Student: A tryptophan sits in one of the loops at this site on the target, a bacterial corrinoid adenosyltransferase. What does such a surface want from a binder?

The target sequence is: MIKGLIQVYTGGGKGKTTAALGLALRAVGRNMKVLIVQFMKKWDYGELHSVKLIPNITLETFGTKEFVYKGKAKKIDYEEAKNAFSFGIEGMQSGDYDIVIFDELNMALYYELLDLKEVVEKLKRKPDNVEVVITGRRAPEEIIEIADLVTEMKEIKHPYQKGIEARRGIEY

The starting design, a 79-residue minibinder, is: MSEEEKKRERRKKIVLAVLALKLEALGKKKLAKEVYMKIKEDNISLEEVKKAAKKKNPNYFKDVKDEEKVRHQVHYILN

In silico complex, binder last:
């Protein structure tokens, strides 16, 4: 039984979700089971299709197809974030998964869609044998404090500066 | 926030303003308003950013007719 840790991928640079997906790929290669819960990402991303080819990855997306704005979140935005978090915590406690990825949870917390104290307390109740990964550009200090590994993705250069648009299969 | 990070965030908002202006020109006023709201989140002058955006290449975003692609562009630039 491997001791599970809490990892946080944060920062303004690209790589946060991709790193989590890369971890999932490695883990299923060792016969581990991965749950991915995506917050605020109800748009069509390539991983939604990839996981259908991979039997040990479960991916569920929550949110709407509209943007969330700080201070102007709609009732549905709160409901979807609460459903996403509850789904992930139930998976974390279920004994069914070796790794649970809360993709964009940091941003759901930034938009105040969830109670930060409650989220931290429930994450601290993680079973010893479960790995938790939390992503999003604006990790709260309280999330960083409970984490065992924190990686900041720093943007050095970005293609939008040259007018290059998001590309199907690479950014989505 | 470092000086470099502030400049980077400002540049991102200028590019989003190019997108929003283009959406307005296509009559997509509701979606343009949503992009303007994302710009305003960080206490950046919308008027200043729009002025800078008007000096940018008008072909900056070629495929703005598909709403979901626009949302992917905004996410790609901001995250």
């Amino acid at each position: 039984m491997i001791k599970g840790l809490i990892q946080v991928y944060t920062g303004g640079g690209k790589g946060k979700t991709t790193a989590a997906l890369g971890l999932a790929l490695r883990a299923v290669g060792r016969n581990m089971k991965v749950l991915i819960v995506q917050f605020m990402k109800k748009w069509d991303y390539g991983e939604l299709h990839s996981v259908k080819l991979i039997p040990n990855i479960t991916l569920e997306t929550f949110g709407t197809k509209e943007f969330v704005y700080k201070g102007k979140a709609k009732k549905i935005d709160y409901e979807e974030a609460k459903n996403a978090f509850s789904f992930g915590i139930e998976g974390m406690q279920s004994g069914d998964y070796d790794i649970v990825i809360f993709d964009e949870l940091n941003m759901a917390l930034y938009y105040e869609l969830l109670d930060l104290k409650e989220v931290v307390e429930k994450l601290k109740r993680k079973p010893d044998n479960v790995e938790v990964v939390i992503t999003g550009r604006r990790a709260p200090e309280e999330i960083i404090e409970i984490a065992d590994l924190v990686t900041e993705m720093k943007e050095i250069k970005h293609p939008y500066q040259k007018g290059i648009e998001a590309r199907r299969g690479i950014e989505y | 926030m470092s000086e470099e990070e502030k400049k980077r965030e400002r540049r991102k908002k200028i590019v989003l303003a190019v997108l929003a202006l283009k959406l307005e020109a296509l009559g997509k006023k509701k979606l343009a308003k949503e992009v303007y709201m994302k710009i305003k989140e960080d206490n950046i002058s919308l008027e200043e950013v729009k002025k800078a955006a008007k000096k940018k290449n008008p072909n900056y975003f070629k495929d703005v007719k598909d709403e979901e692609k626009v949302r992917h562009q905004v996410h790609y630039i901001l995250n």

Tutor: Read every outcome here as a prediction, since structures and binding effects alike are computed rather than measured. Each trial makes substitutions in the working design, meaning the best binder so far.

Student: Trial 1 makes E to A at position 9, E to M at position 34 and H to W at position 72. Is that tighter or looser than the start?

Tutor: Looser, by prediction. Binder E34 originally lies against target F67 and Y69, while binder H72 touches target Y45 and Y172 and hydrogen-bonds to the D44 backbone. The variant cannot be placed reliably on the target, so its contacts offer no explanation.

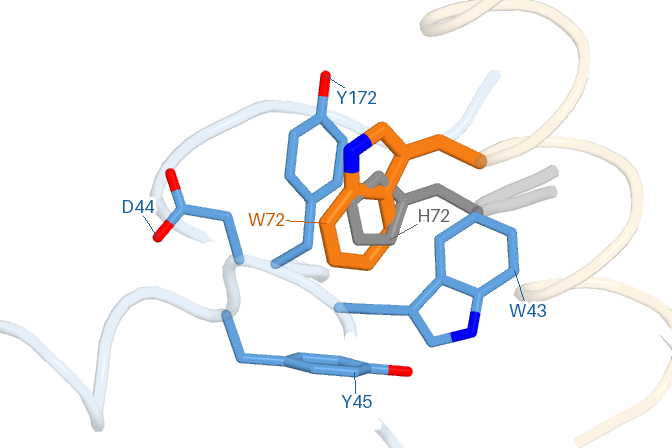
H to W at position 72 near target W43, D44, Y45 and Y172, with the old side chain gray, the new one orange and target residues blue. The close-ups each come from a single predicted structure, whose polar contacts are dashed; the text counts only contacts that most of the models share.

Student: Would trial 2, R to D at position 11 and K to R at position 62, change binding?

Tutor: No, predicted binding is essentially unchanged, and neither is adopted. Position 11 only grazes target Y160 either way. Position 62 bonds to target E165 through its backbone, which probably makes the side chain less important.

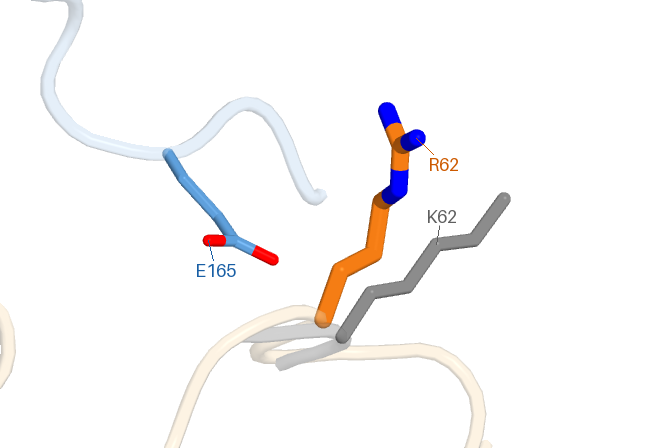
K to R at position 62, beside target E165.

Student: Evaluate trial 3, K to L at position 38: better, worse or equivalent?

Tutor: Equivalent in the model, so lysine stays. Leucine, in helix 2, still rests on target F67 and Y69 but cannot make lysine's hydrogen bonds to target Y111 and the V68 backbone.

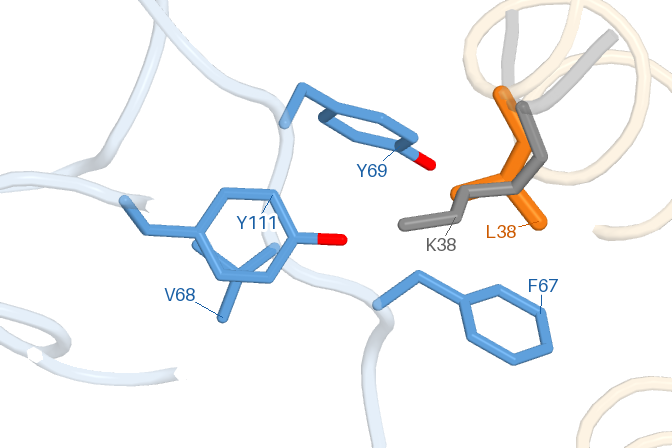
K to L at position 38, with target F67, V68, Y69 and Y111.

Student: Trial 4 is E to Q at position 34. Keep or toss?

Tutor: Keep; predicted binding improves, and Q34 enters the working design. Glutamine removes a negative charge beside target F67 and Y69, yet touches them less and loses the backbone hydrogen bond to Y69. The benefit may lie elsewhere, as binder E9 gains a salt bridge to target R138.

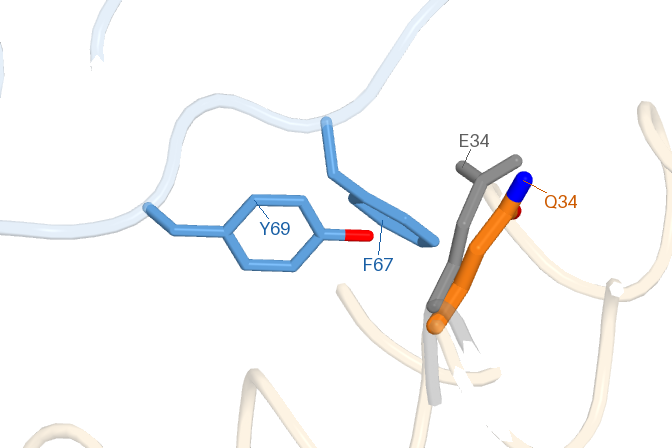
E to Q at position 34, beside target F67 and Y69.

Student: Trial 5 makes K to L at position 38 with Q34 present. Tighter or looser?

Tutor: Looser, as computed. Leucine again keeps the aromatic contacts and gives up both hydrogen bonds. The same local trade was neutral before, which suggests that its cost depends on the surrounding binder.

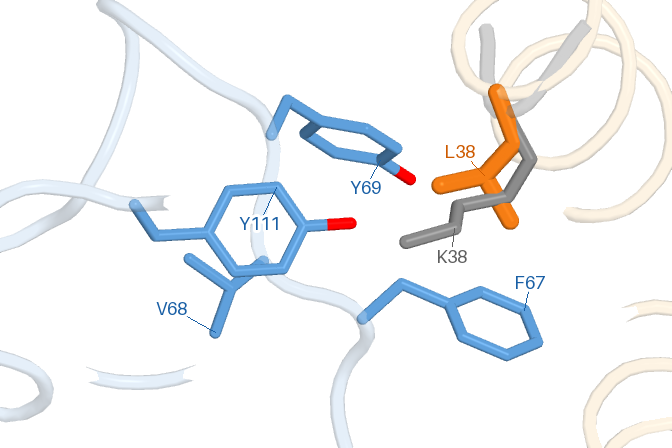
K to L at position 38, among target F67, V68, Y69 and Y111.

Student: Would trial 6, E to M at position 67, make the design bind any differently?

Tutor: Yes, more weakly in the prediction. The glutamate in helix 4 has no lasting target contact, whereas methionine reaches target F67. Meanwhile binder Y60 and F61 lose contact with target K162 and G163 respectively, which may outweigh that gain.

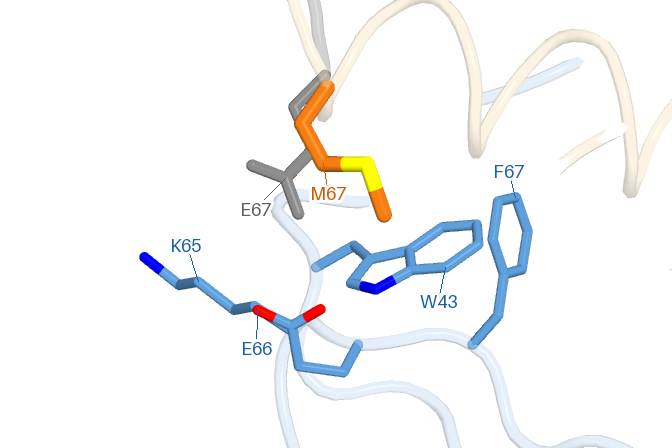
E to M at position 67, near target W43, K65, E66 and F67.

Student: How does trial 7 rate, with R to E at position 11 and Y to L at position 76?

Tutor: A far worse binder, by prediction. Binder R11 hardly meets the target, but binder Y76 nestles among target H158, E165, A166 and E171. Losing that ring is a plausible cause, though the substitutions come together and no dependable complex emerges.

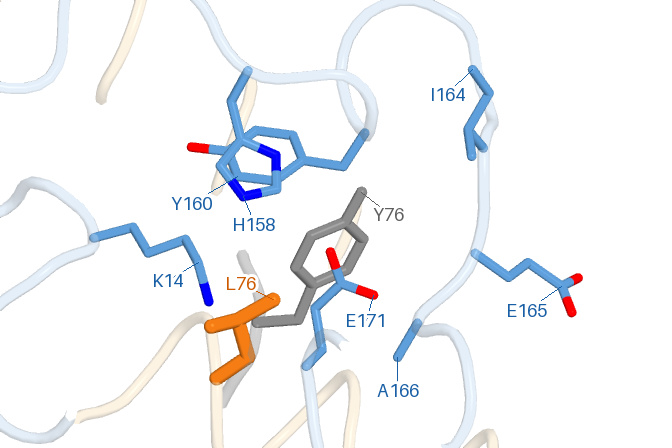
Y to L at position 76, with target H158, E165, A166 and E171.

Student: Keep or toss trial 8, D to N at position 63?

Tutor: Toss; modelled binding worsens greatly. In the binder's loop, D63 makes a backbone hydrogen bond to target E165 despite their like charges. Asparagine removes the repulsion, but the contact disappears, as does the bridge from binder E9 to target R138. Those losses may explain only part of the drop.

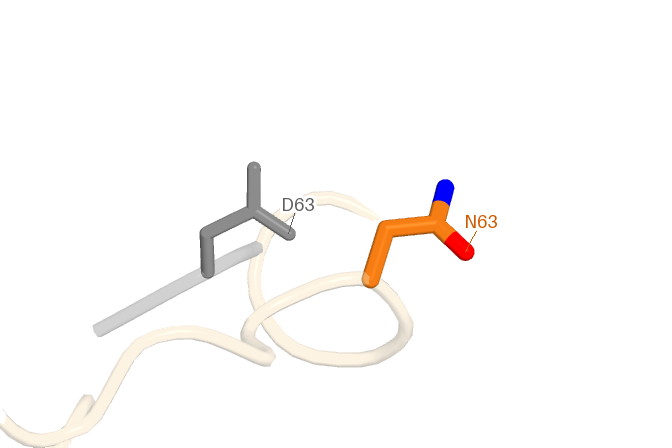
D to N at position 63, with the old binder overlaid on the new placement and no target residue near enough to draw.

Student: Is trial 9, L to D at position 78, tighter or looser?

Tutor: Looser, the model says. Leucine only brushes target G12 and R137, while aspartate gains a salt bridge and a backbone hydrogen bond to R137. However, binder K12 now sits near that same positive residue and binder E9 loses target R138, so the new pairing may come at a price.

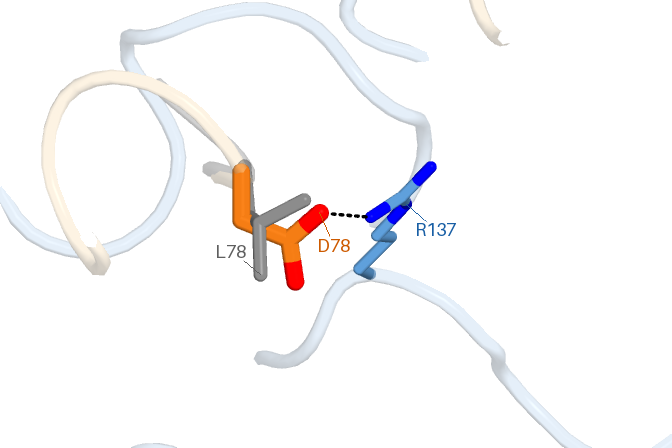
L to D at position 78, beside target R137.

Student: Trial 10 combines R to E at position 11, Y to L at position 60 and Y to W at position 76. Any difference in binding?

Tutor: Essentially none is predicted, so the working design stands. Binder E11 leans on target Y160, and binder L60 retains target G163 but loses a hydrogen bond to the Q161 backbone. Tryptophan keeps tyrosine's partners and adds target P159 and I164. Since E11 is tolerated here, suspicion in trial 7 falls more on the leucine.

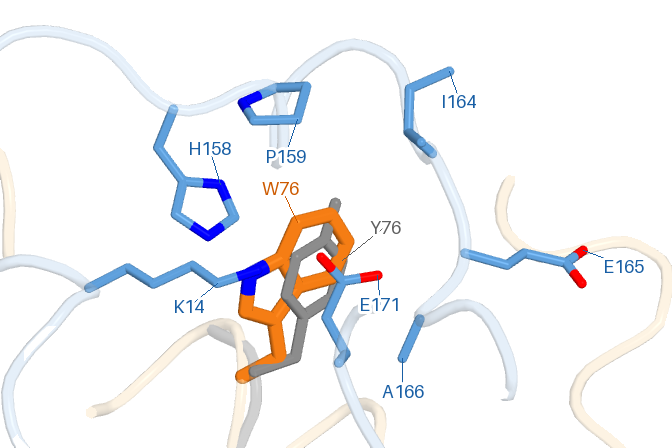
Y to W at position 76, among target H158, P159, I164, E165, A166 and E171.

Student: Evaluate trial 11, V to H at position 64 and H to W at position 72.

Tutor: A much worse predicted binder. H64 adds a hydrogen bond to target E165, and W72 adds target W43 and D44 to its existing neighbors, Y45 and Y172. Yet binder E9, K12 and D42 lose polar contacts. Extra bulk may shift the binder, though neither substitution is tested alone.

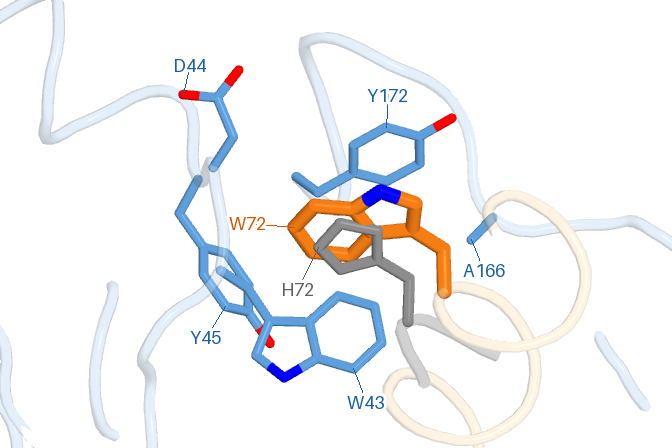
H to W at position 72, with target W43, D44, Y45, A166 and Y172.

Student: Trial 12 has D to N at position 63, E to M at position 67 and R to W at position 71. Keep or toss?

Tutor: Keep; computed binding improves, and all three join the working design. Binder R71 touches target W43 and F67; tryptophan retains both, adds target M40 and E66, and hydrogen-bonds to target Y45. Binder M67 also covers target W43 and F67, while binder N63 holds the backbone bond to target E165.

Student: Didn't two of those fare badly alone?

Tutor: Yes, both N63 and M67 did. Perhaps methionine and tryptophan together form a nonpolar surface that suits the target's aromatic rings. W71 is never introduced alone, so the credit belongs to the combination.

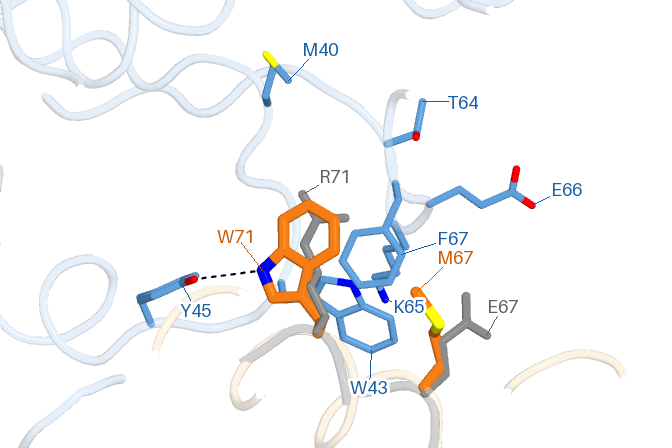
R to W at position 71 and E to M at position 67, with target M40, W43, Y45, E66 and F67.

Student: Trial 13 makes N to T at position 63 and N to T at position 79. Tighter or looser?

Tutor: Far looser, by prediction. Binder T63 adds a hydrogen bond to target E165, but terminal T79 loses the backbone bond to target K16 and merely skims the adjoining loop. Binder E9 also loses its bridges to target R137 and R138. The losses seem to dominate, whichever substitution causes them.

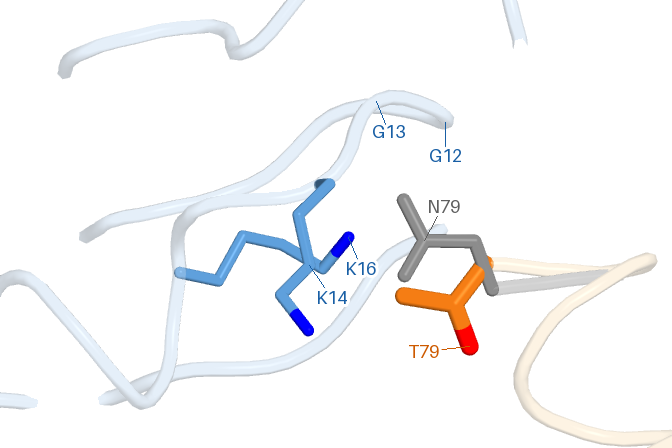
N to T at position 79, near target G12, G13, K14 and K16.

Student: Would binding change in trial 14, with E to I at position 68, W to Q at position 71 and Y to V at position 76?

Tutor: Yes, it is expected to be far weaker. Binder E68 and W71 both lie against target W43 beforehand, and Y76 occupies the pocket by target H158. Removing two well-seated rings is probably costly, but the variant has no trustworthy placement to inspect.

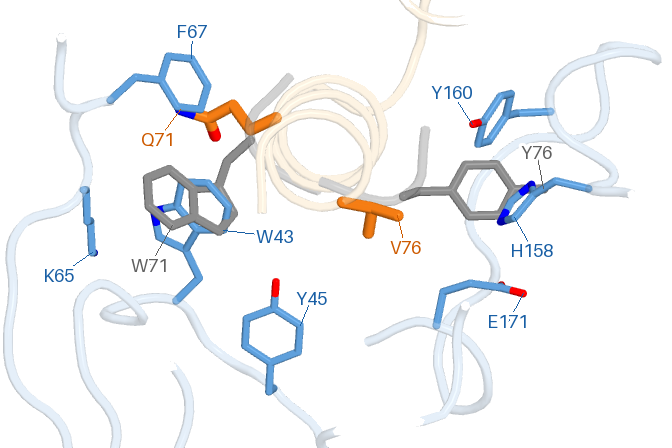
Y to V at position 76 and W to Q at position 71, with target W43, Y45, F67, H158, Y160 and E171.

Student: Evaluate trial 15: K to N at position 62, Y to K at position 76 and I to W at position 77.

Tutor: Far worse, as modelled. Lysine puts a flexible, charged chain where the ring meets target H158, and tryptophan adds bulk where binder I77 meets target Y160. Position 62 previously offers a backbone bond to target E165. The new arrangement is too uncertain to separate these effects.

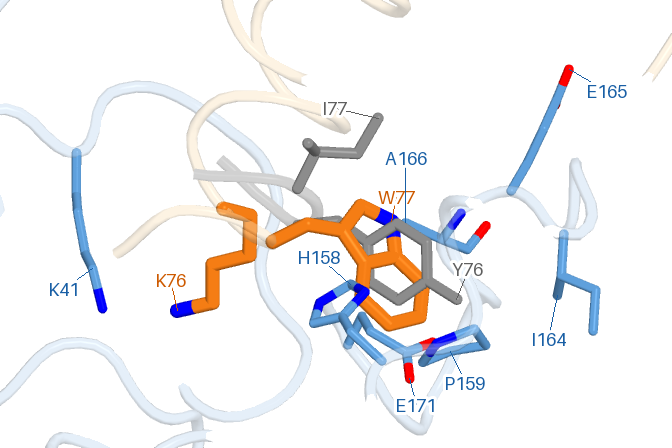
Y to K at position 76 and I to W at position 77, near target K41, H158, P159, E165 and E171.

Student: Trial 16 makes Q to M at position 34, Y to L at position 60 and Y to F at position 76. Keep or toss?

Tutor: Either; predicted binding is about the same, and the working design stays. Binder M34 preserves contacts with target F67 and Y69, and L60 with target G163. Phenylalanine keeps most of tyrosine's packing without its hydrogen bond to the target I164 backbone, suggesting that the ring matters more than the hydroxyl.

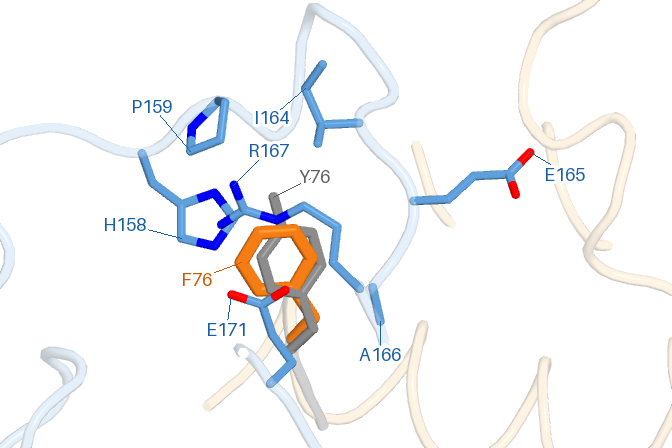
Y to F at position 76, among target H158, I164, E165, A166 and E171.

Student: Trial 17 has M to L at position 1, V to M at position 15 and E to H at position 68. Tighter or looser?

Tutor: Much looser in the prediction. Position 1 loses a faint contact with target R138, and M15 only grazes target Y160, where valine sits snugly. Binder H68 keeps target W43 and adds D44 and Y172, but binder E9 loses its bridge to target R138. No single culprit can be identified.

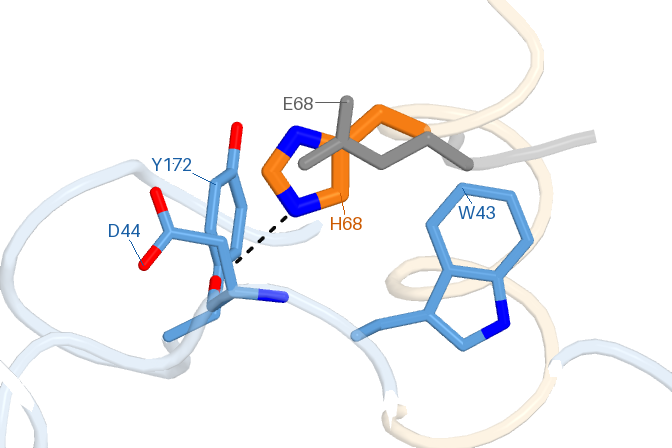
E to H at position 68, beside target W43, D44 and Y172.

Student: Would trial 18, R to K at position 11 and K to L at position 38, bind any differently?

Tutor: Yes, more strongly by prediction, and both are carried forward. Binder K11 lightly touches target Y160, where arginine has no stable contact. L38 again keeps target F67 and Y69 while giving up two hydrogen bonds. These contacts do not explain the gain. Leucine alone was neutral or harmful earlier, so K11 or the substitutions from trial 12 may matter.

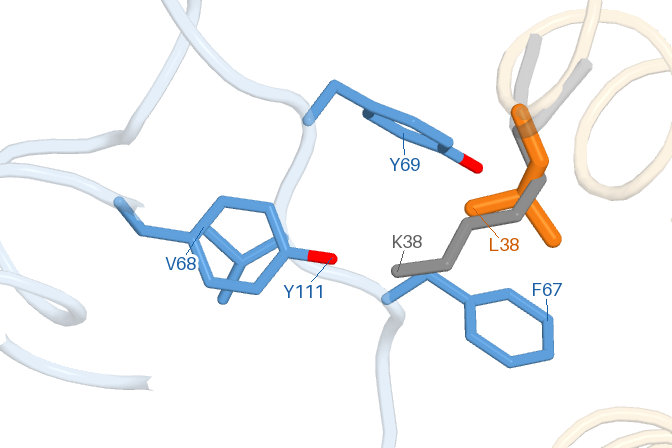
K to L at position 38, with target F67, V68, Y69 and Y111.

Student: Which design is best overall?

Tutor: That one, which is predicted to bind far better than the start. It carries K11, Q34, L38, N63, M67 and W71.

Its sequence is: MSEEEKKRERKKKIVLAVLALKLEALGKKKLAKQVYMLIKEDNISLEEVKKAAKKKNPNYFKNVKDMEKVWHQVHYILN

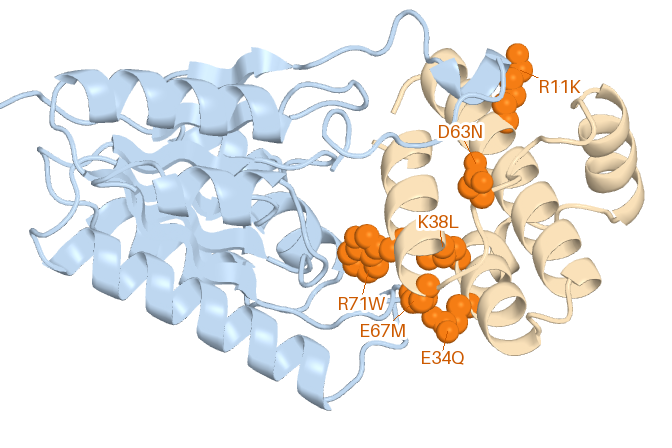
The whole final complex, with the target pale blue, the binder pale orange and side chains that differ from the start as orange spheres.

Student: So what does this target want from a binder?

Tutor: The predictions favor a helix 4 that engages two patches. At target M40, W43, Y45 and F67, they favor binder W71 with nonpolar M67, accompanied by N63 in the preceding loop. At target H158, E165, A166 and E171, they favor an aromatic ring at binder position 76, where tyrosine, phenylalanine and tryptophan all appear acceptable.

Around those patches, the favored design has neutral Q34 by target Y69, aliphatic V15 and I77 on target Y160, and backbone bonds from positions 62 and 63 to target E165 and from N79 to target K16. Binder R8 and K12 pair with target E155, and binder E9 with target R137 and R138. Leucine at position 38 suits only some backgrounds.

The predictions argue against leucine, valine or lysine at position 76 and tryptophan at 72, although each appears only alongside other substitutions, and against aspartate at 78. Above all, they disfavor gaining a local contact at the expense of others across the interface.